Engineer: The target is a ferredoxin:thioredoxin reductase from Spirochaetaceae, possibly just one domain of it: MKQRTVEETQHFIDKAARHYGWVPVGDAQFRQRIAQGLTDNVNRYGYYLCPCRDGEGLRQEDRDIICPCTYAAPDIADYGQCFCGLFLSPEKSREGGDVSQIPERRPLER
The starting binder is this nanobody: QVQLQESGGGLVQAGGSLRLSCAASGNVSKILAMGWYRQAPGKEREFVAAIIRPRLKDYADSVKGRFTISRDNAKNTVYLQMNSLKPEDTAVYYCASNDGDYWGQGTQVTVSS

Computed backbone of the complex, before any changes:
Amino acid sequence: MKQRTVEETQHFIDKAARHYGWVPVGDAQFRQRIAQGLTDNVNRYGYYLCPCRDGEGLRQEDRDIICPCTYAAPDIADYGQCFCGLFLSPEKSREGGDVSQIPERRPLER
Amino acid sequence: QVQLQESGGGLVQAGGSLRLSCAASGNVSKILAMGWYRQAPGKEREFVAAIIRPRLKDYADSVKGRFTISRDNAKNTVYLQMNSLKPEDTAVYYCASNDGDYWGQGTQVTVSS
């Protein structure tokens, strides 16, 4: 199977943000670290597993945390950013785009 | 305001190990990423390791396999376990948050041959 590159992942990030009306985080170094984590995961597991969470490594079990995760939209609505800080609301981006820790929305038991 | 305080530096023989700590205080909710940088005399400050949340880790090529970054969220503390130390690891090690928004004062690591 062909290995994905971090450049392909950066294109995926841009496309996802455009589709949902979000803005990727502006800090290029931070964005690159997340993008590399996604790249490593897609090459290891076959899907863009969230690099900031523990997955099972099985697509069916990890469905809710495949990037963009199920929790991104409500987190962006509530906090202006998703859990990893990769995607921002347009408003948060215009305000400077500083990311922070937000609470985990994923249930502890699944 | 975020304050970062490093500890754990010192003198160690080549091949030895050392563990650095960085405690964060103040508005710690602003700290999504933490990391380590180092600066040797006469050289530019260089990236060593970063951790985003407790899971996503990144390392400079020169330290991969020898250094391990970890984070204790309950203590707002990040650690750098340094194994198989070499004289070229001699530097002042700085803790940083969010890739450089906040910096500690630095801790000296000296590796003797």
How does it sit?

Analyst: No experiment stands behind this: structures and outcomes alike are computed. Numbering each chain sequentially, without an antibody scheme, CDR1 lies along the target's Val99 to Gln101 loop and touches its Phe30. CDR2 spans the target's Phe30, Arg33 and Ile34 helix and its loops at Pro51 to Asp54 and Phe83. The binder's Asp58 and Asp99 form salt bridges with target Arg33.

Engineer: Taking this as the parent sequence, what does Val28Ser/Leu56Met do?

Analyst: Val28 in CDR1 grazes target Gln101, and Leu56 in CDR2 rests on target Ile34 and Pro51. The variant is inferior by the score. It has no reliable placement, so neither change can be singled out.

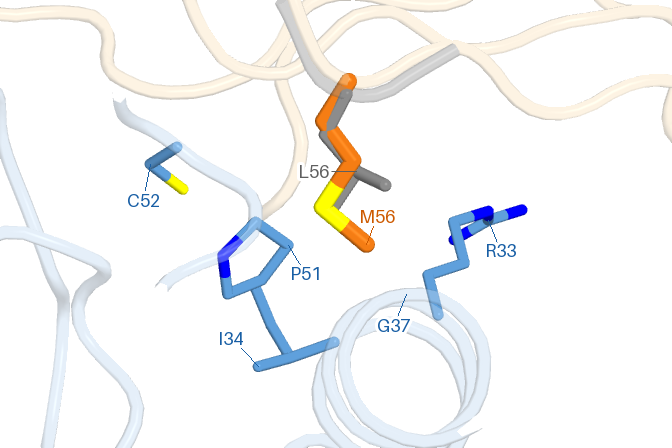
Leu56Met near target Ile34 and Pro51, with the old side chain gray, the new one orange and target residues blue. Here and below, any dashes link polar atoms that lie close in one sampled model; the text counts only contacts that most of the models share.

Engineer: And Arg53Trp?

Analyst: The binder's Arg53, in CDR2, lies against target Cys52 and Phe83. Tryptophan is predicted to be very damaging. The binding mode becomes uncertain, perhaps because the bulky rings fit poorly between these loops.

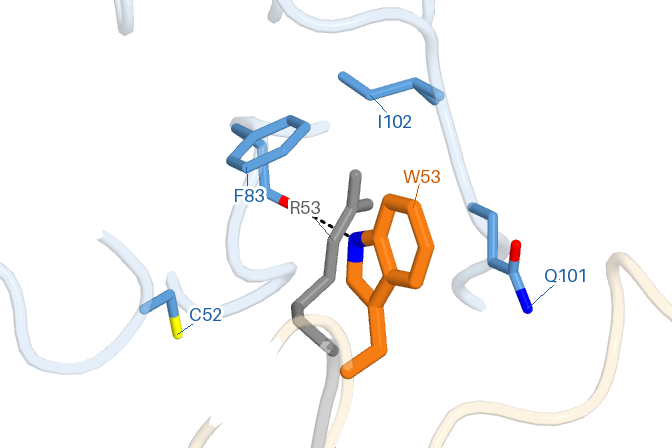
Arg53Trp with target Cys52, Phe83, Gln101 and Ile102.

Engineer: What about Arg55Lys/Asp99Glu?

Analyst: Arg55 in CDR2 touches target Cys52 and pairs with target Asp54. Asp99 in CDR3 meets target Gln29 and Arg33, close to the like-charged Asp27. The combination is computed to be favorable and becomes the parent sequence. Lys55 preserves arginine's contacts, while Glu99 keeps its salt bridge and lies along target Asp27, Gln29, Phe30 and Arg33. Its extra length may ease repulsion, though the two changes share the credit.

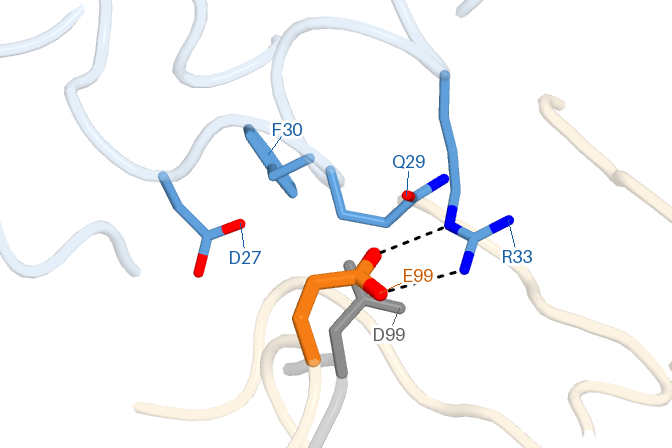
Asp99Glu with target Asp27, Gln29, Phe30 and Arg33.

Engineer: How does Arg53His/Leu56Tyr fare?

Analyst: In this parent, binder Arg53 touches target Phe83 and Gln101 and hydrogen-bonds to the Ile102 backbone; Leu56 meets target Ile34, Pro51 and Cys52. The variant is far inferior by the score. His53 retains only Gln101. Tyr56 trades Ile34 for backbone bonds to target Arg33 and Gly37, which apparently cannot offset the losses.

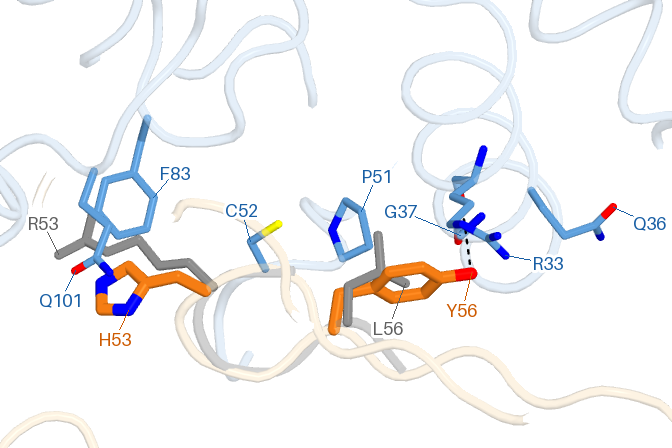
Leu56Tyr and Arg53His with target Arg33, Gly37, Pro51, Phe83 and Gln101.

Engineer: Suppose the change is Arg53Tyr.

Analyst: It replaces that same arginine, with its bond to the target backbone, and is computed to be unfavorable. The ring still touches target Phe83 and Gln101, and binder Pro54 gains contacts, but the bond to Ile102 disappears, a plausible cause.

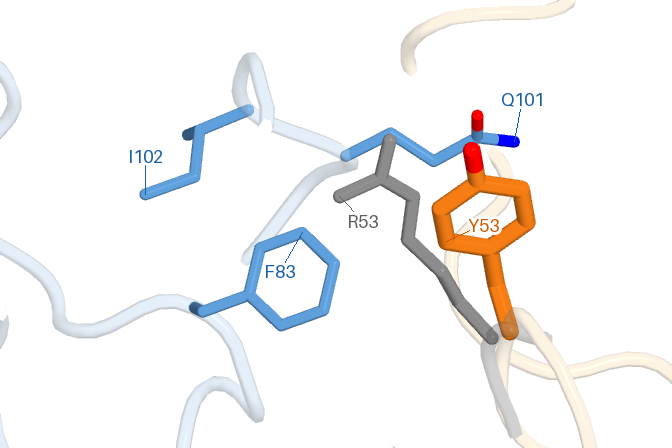
Arg53Tyr with target Phe83, Gln101 and Ile102.

Engineer: What happens with Ile31Asn?

Analyst: Ile31 in CDR1 bonds to target Gln101 through its backbone. Asparagine is predicted to be advantageous and joins the parent sequence. That bond persists, and the binder's framework Asn73 gains one to Gln101, so the benefit may be indirect.

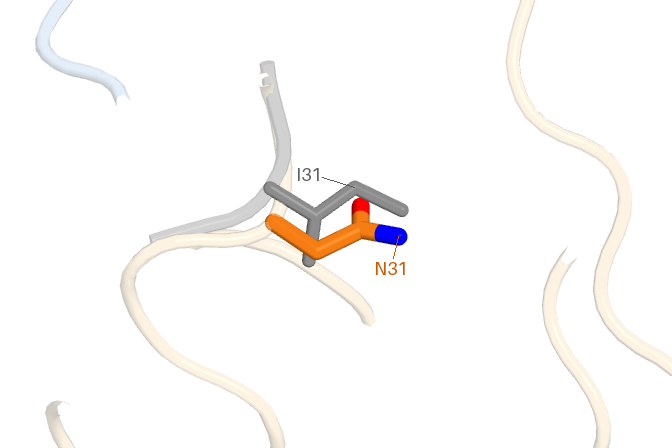
Ile31Asn, with no target residue close enough to be drawn.

Engineer: And Arg53Tyr/Pro54Glu/Lys57Thr?

Analyst: Binder Arg53 now touches target Cys52 and Phe83 and bonds to the Ile102 backbone; Pro54 and Lys57, also in CDR2, make no lasting contact. This variant is superior by the score, and all three changes enter the parent sequence. Tyr53 lies against target Cys52, Phe83 and Gln101 and hydrogen-bonds to the backbone of both Phe83 and Ile102. Glu54 and Thr57 have no stable contacts either. Since tyrosine alone scores lower in an earlier parent, these neighbors, or Asn31, may help position it.

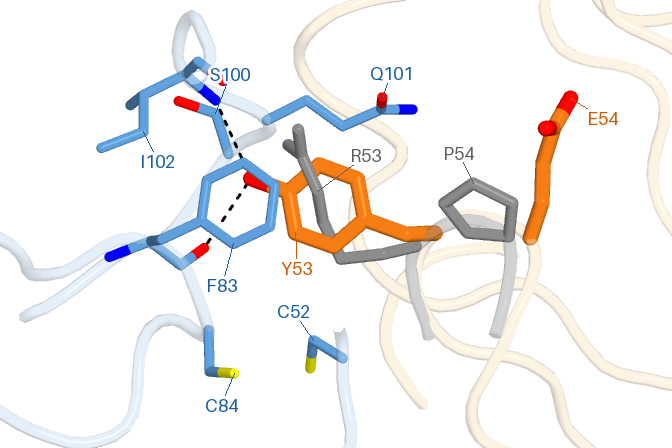
Arg53Tyr and Pro54Glu with target Cys52, Phe83, Gln101 and Ile102.

Engineer: What follows from Ser29Leu/Tyr53His/Asn98Leu?

Analyst: Ser29 in CDR1 bonds backbone to backbone with target Gln101, Tyr53 makes the two bonds just described, and Asn98 in CDR3 brushes target Val99. The set is predicted to be severely damaging. No dependable arrangement emerges, leaving the cause unresolved.

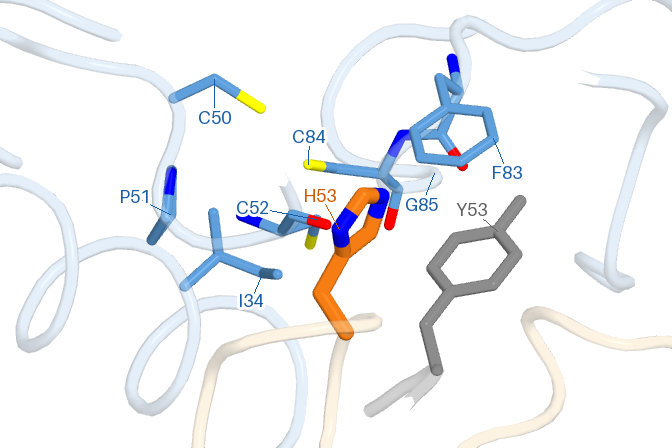
Tyr53His, overlaid on the parent's pose, with target Pro51, Cys52, Phe83 and Cys84.

Engineer: And Val28Leu/Tyr53Phe/Leu56Ala?

Analyst: Val28 only skims target Gln101, Tyr53 links the target's Phe83 and Ile102, and Leu56 covers its Ile34 and Pro51. The result is computed to be strongly unfavorable. The complex is too uncertain to read, although losing a hydroxyl and some nonpolar surface could both matter.

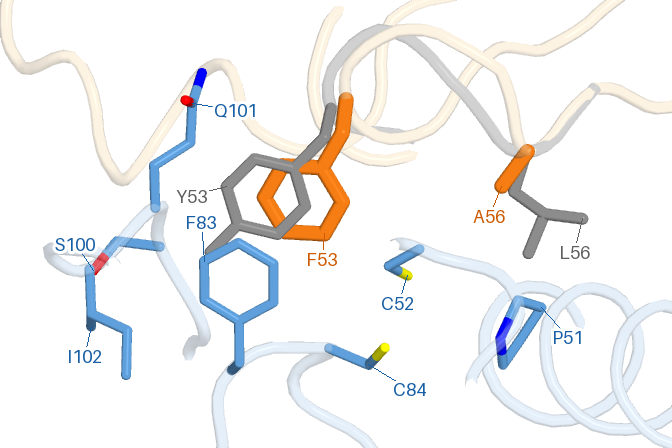
Tyr53Phe and Leu56Ala, overlaid on the parent's pose, with target Pro51, Cys52, Phe83 and Ile102.

Engineer: How about Tyr53His/Glu99Asp?

Analyst: Tyr53 holds its two bonds to the target backbone, and Glu99 lies along target Gln29, Phe30 and Arg33. By the score, this variant is much inferior. His53 bonds to Phe83 but loses Gln101 and Ile102. Asp99 keeps the salt bridge, loses Phe30 and again sits near target Asp27. Both side chains may simply be too short.

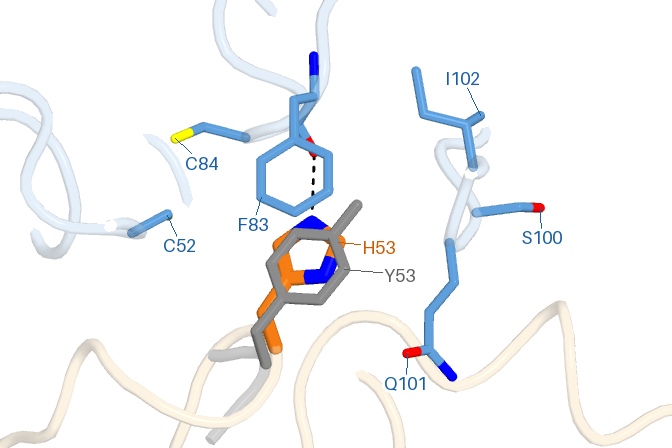
Tyr53His with target Cys52, Phe83, Gln101 and Ile102.

Engineer: What does Tyr53Phe do alone?

Analyst: It removes only the hydroxyl from the residue bonded to target Phe83 and Ile102. That is predicted to be highly damaging. The ring still touches Phe83 and Gln101, but both hydrogen bonds and the Cys52 contact vanish, suggesting that the hydroxyl anchors it.

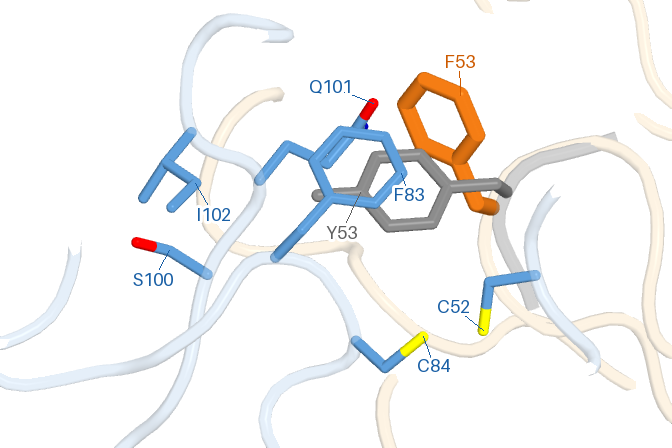
Tyr53Phe with target Cys52, Phe83, Gln101 and Ile102.

Engineer: And Glu99Trp?

Analyst: Glu99 pairs with target Arg33 beside Gln29 and Phe30. Tryptophan is computed to be very unfavorable. It touches Phe30 and Arg33 but forms no salt bridge, and binder Ala33 loses target Phe30. Aromatic bulk seems a poor substitute for charge here.

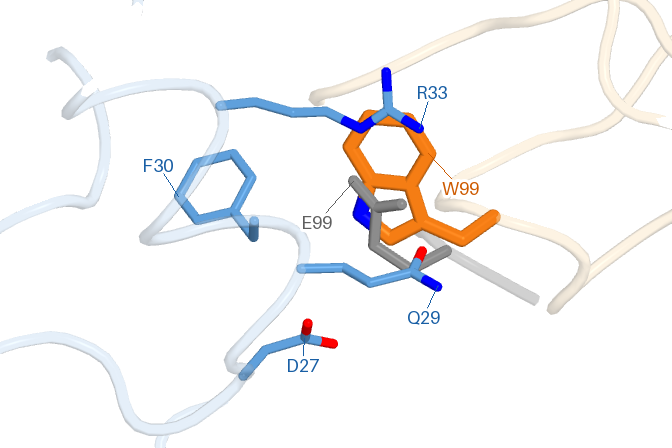
Glu99Trp with target Asp27, Gln29, Phe30 and Arg33.

Engineer: Consider Ser29Asn/Lys55Pro/Leu56Ile.

Analyst: Ser29 bonds to target Gln101, Lys55 meets target Cys52 and Arg53 and pairs with Asp54, and Leu56 rests on target Ile34 and Pro51. The variant is far inferior by the score. Its position on the target is unclear. Proline cannot form the salt bridge and may distort CDR2, but the other changes could contribute.

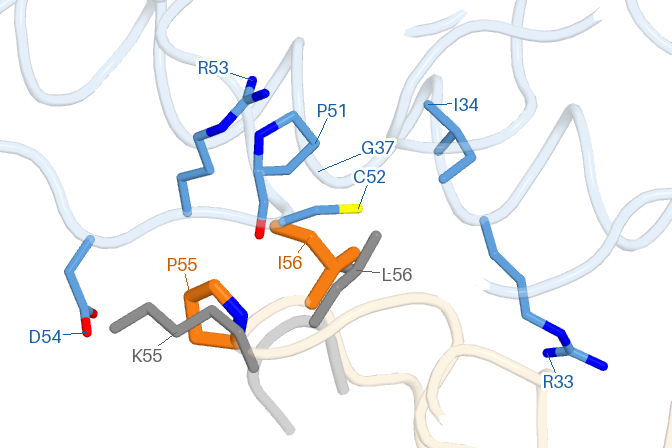
Leu56Ile and Lys55Pro, overlaid on the parent's pose, with target Ile34, Pro51, Cys52 and Asp54.

Engineer: What about Ala50Asn?

Analyst: Ala50 in CDR2 sits against target Arg33. The change is predicted to be heavily damaging. Asn50 touches the same residue, so the contacts offer no explanation; space may be tight.

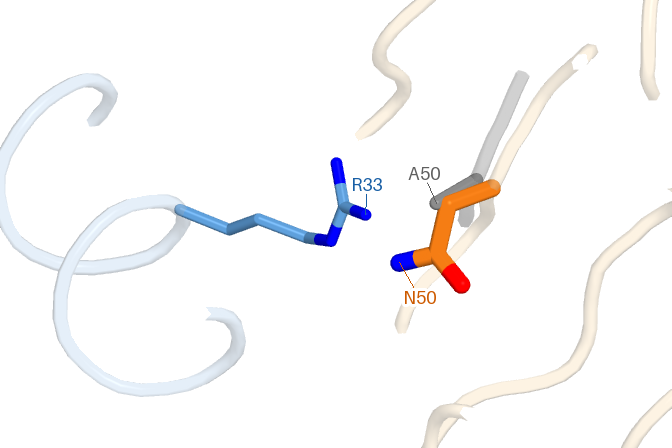
Ala50Asn with target Arg33.

Engineer: And Asp58Asn/Glu99Leu?

Analyst: Asp58 in CDR2 and Glu99 both form salt bridges with target Arg33. Replacing them is computed to be strongly unfavorable. Asn58 keeps a hydrogen bond to Arg33, while Leu99 touches only target Gln29 and Phe30. Leaving the arginine without either charge partner is the likely cost.

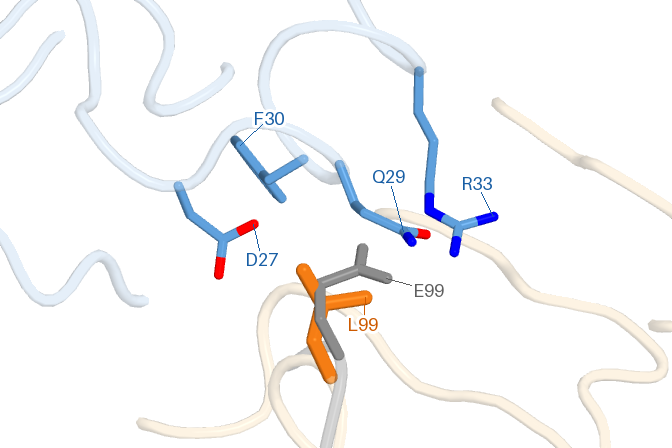
Glu99Leu with target Asp27, Gln29, Phe30 and Arg33.

Engineer: How does Leu56Arg fare?

Analyst: Leu56 covers the target's nonpolar Ile34 and Pro51. Arginine is much inferior by the score. The nanobody finds no convincing placement; a long, positive side chain probably suits neither that patch nor nearby target Arg33.

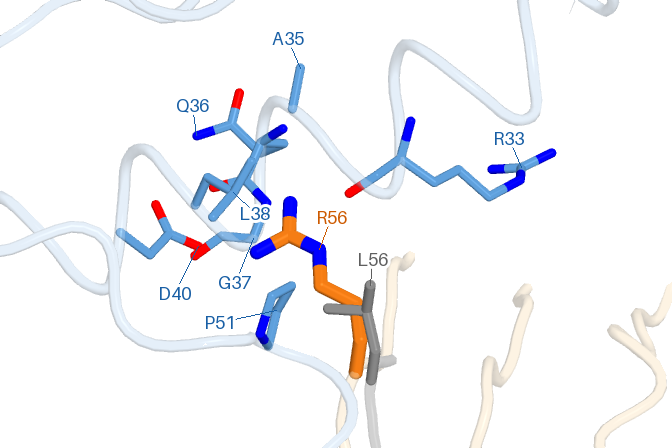
Leu56Arg, overlaid on the parent's pose, with target Arg33, Gly37, Asp40 and Pro51.

Engineer: And Lys30Glu/Asp58Tyr?

Analyst: Lys30 in CDR1 lightly touches target Val99 and Ser100, and Asp58 pairs with target Arg33. Together the changes are predicted to be very damaging. The binding mode is unresolved, so the missing acid at 58 is only a suspect.

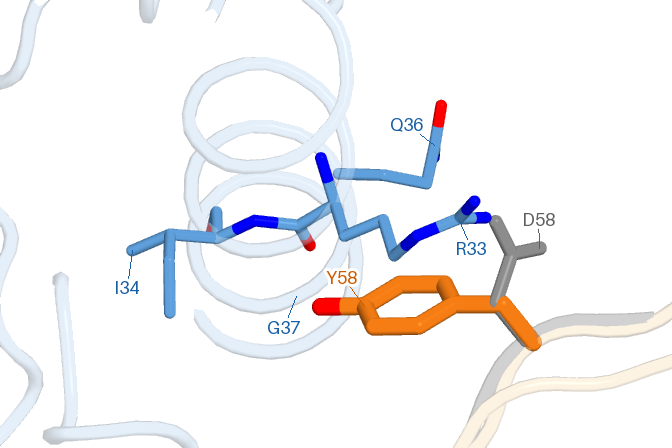
Asp58Tyr, overlaid on the parent's pose, with target Arg33, Ile34, Gln36 and Gly37.

Engineer: Which design comes out best overall?

Analyst: The one carrying Ile31Asn/Arg53Tyr/Pro54Glu/Arg55Lys/Lys57Thr/Asp99Glu. It is far superior to the start by the score, and its interface is predicted with confidence: QVQLQESGGGLVQAGGSLRLSCAASGNVSKNLAMGWYRQAPGKEREFVAAIIYEKLTDYADSVKGRFTISRDNAKNTVYLQMNSLKPEDTAVYYCASNEGDYWGQGTQVTVSS

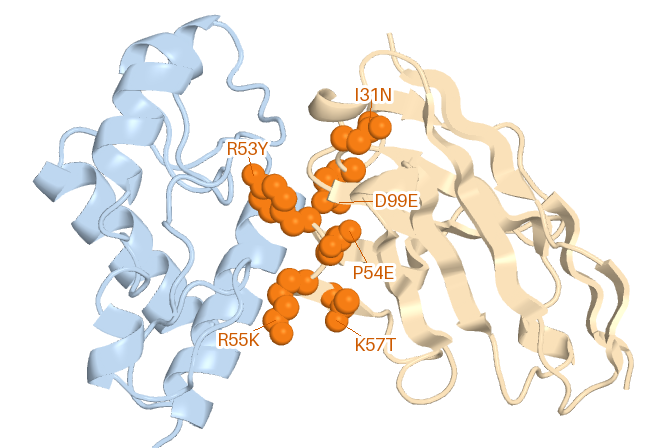
The whole final complex, target pale blue and binder pale orange, with side chains that differ from the start as orange spheres.

Engineer: So what does this target want from a binder?

Analyst: The predictions favor two acids around target Arg33, binder Asp58 and Glu99, with Phe47 and a small Ala50 alongside. They favor tyrosine at binder position 53, bonded to the backbone of target Phe83 and Ile102, though only in the company of Asn31, Glu54 and Thr57. Binder Lys55 supplies a positive partner for target Asp54, while nonpolar Leu32, Ala33, Ile52 and Leu56 cover target Phe30, Ile34 and Pro51. Binder Ser29, Asn31 and Asn73 hydrogen-bond to target Gln101.

The predictions argue against removing the hydroxyl at 53 or putting tryptophan there, against tryptophan at 99, asparagine at 50 and arginine at 56, and, less directly, against neutralizing the acids that hold target Arg33.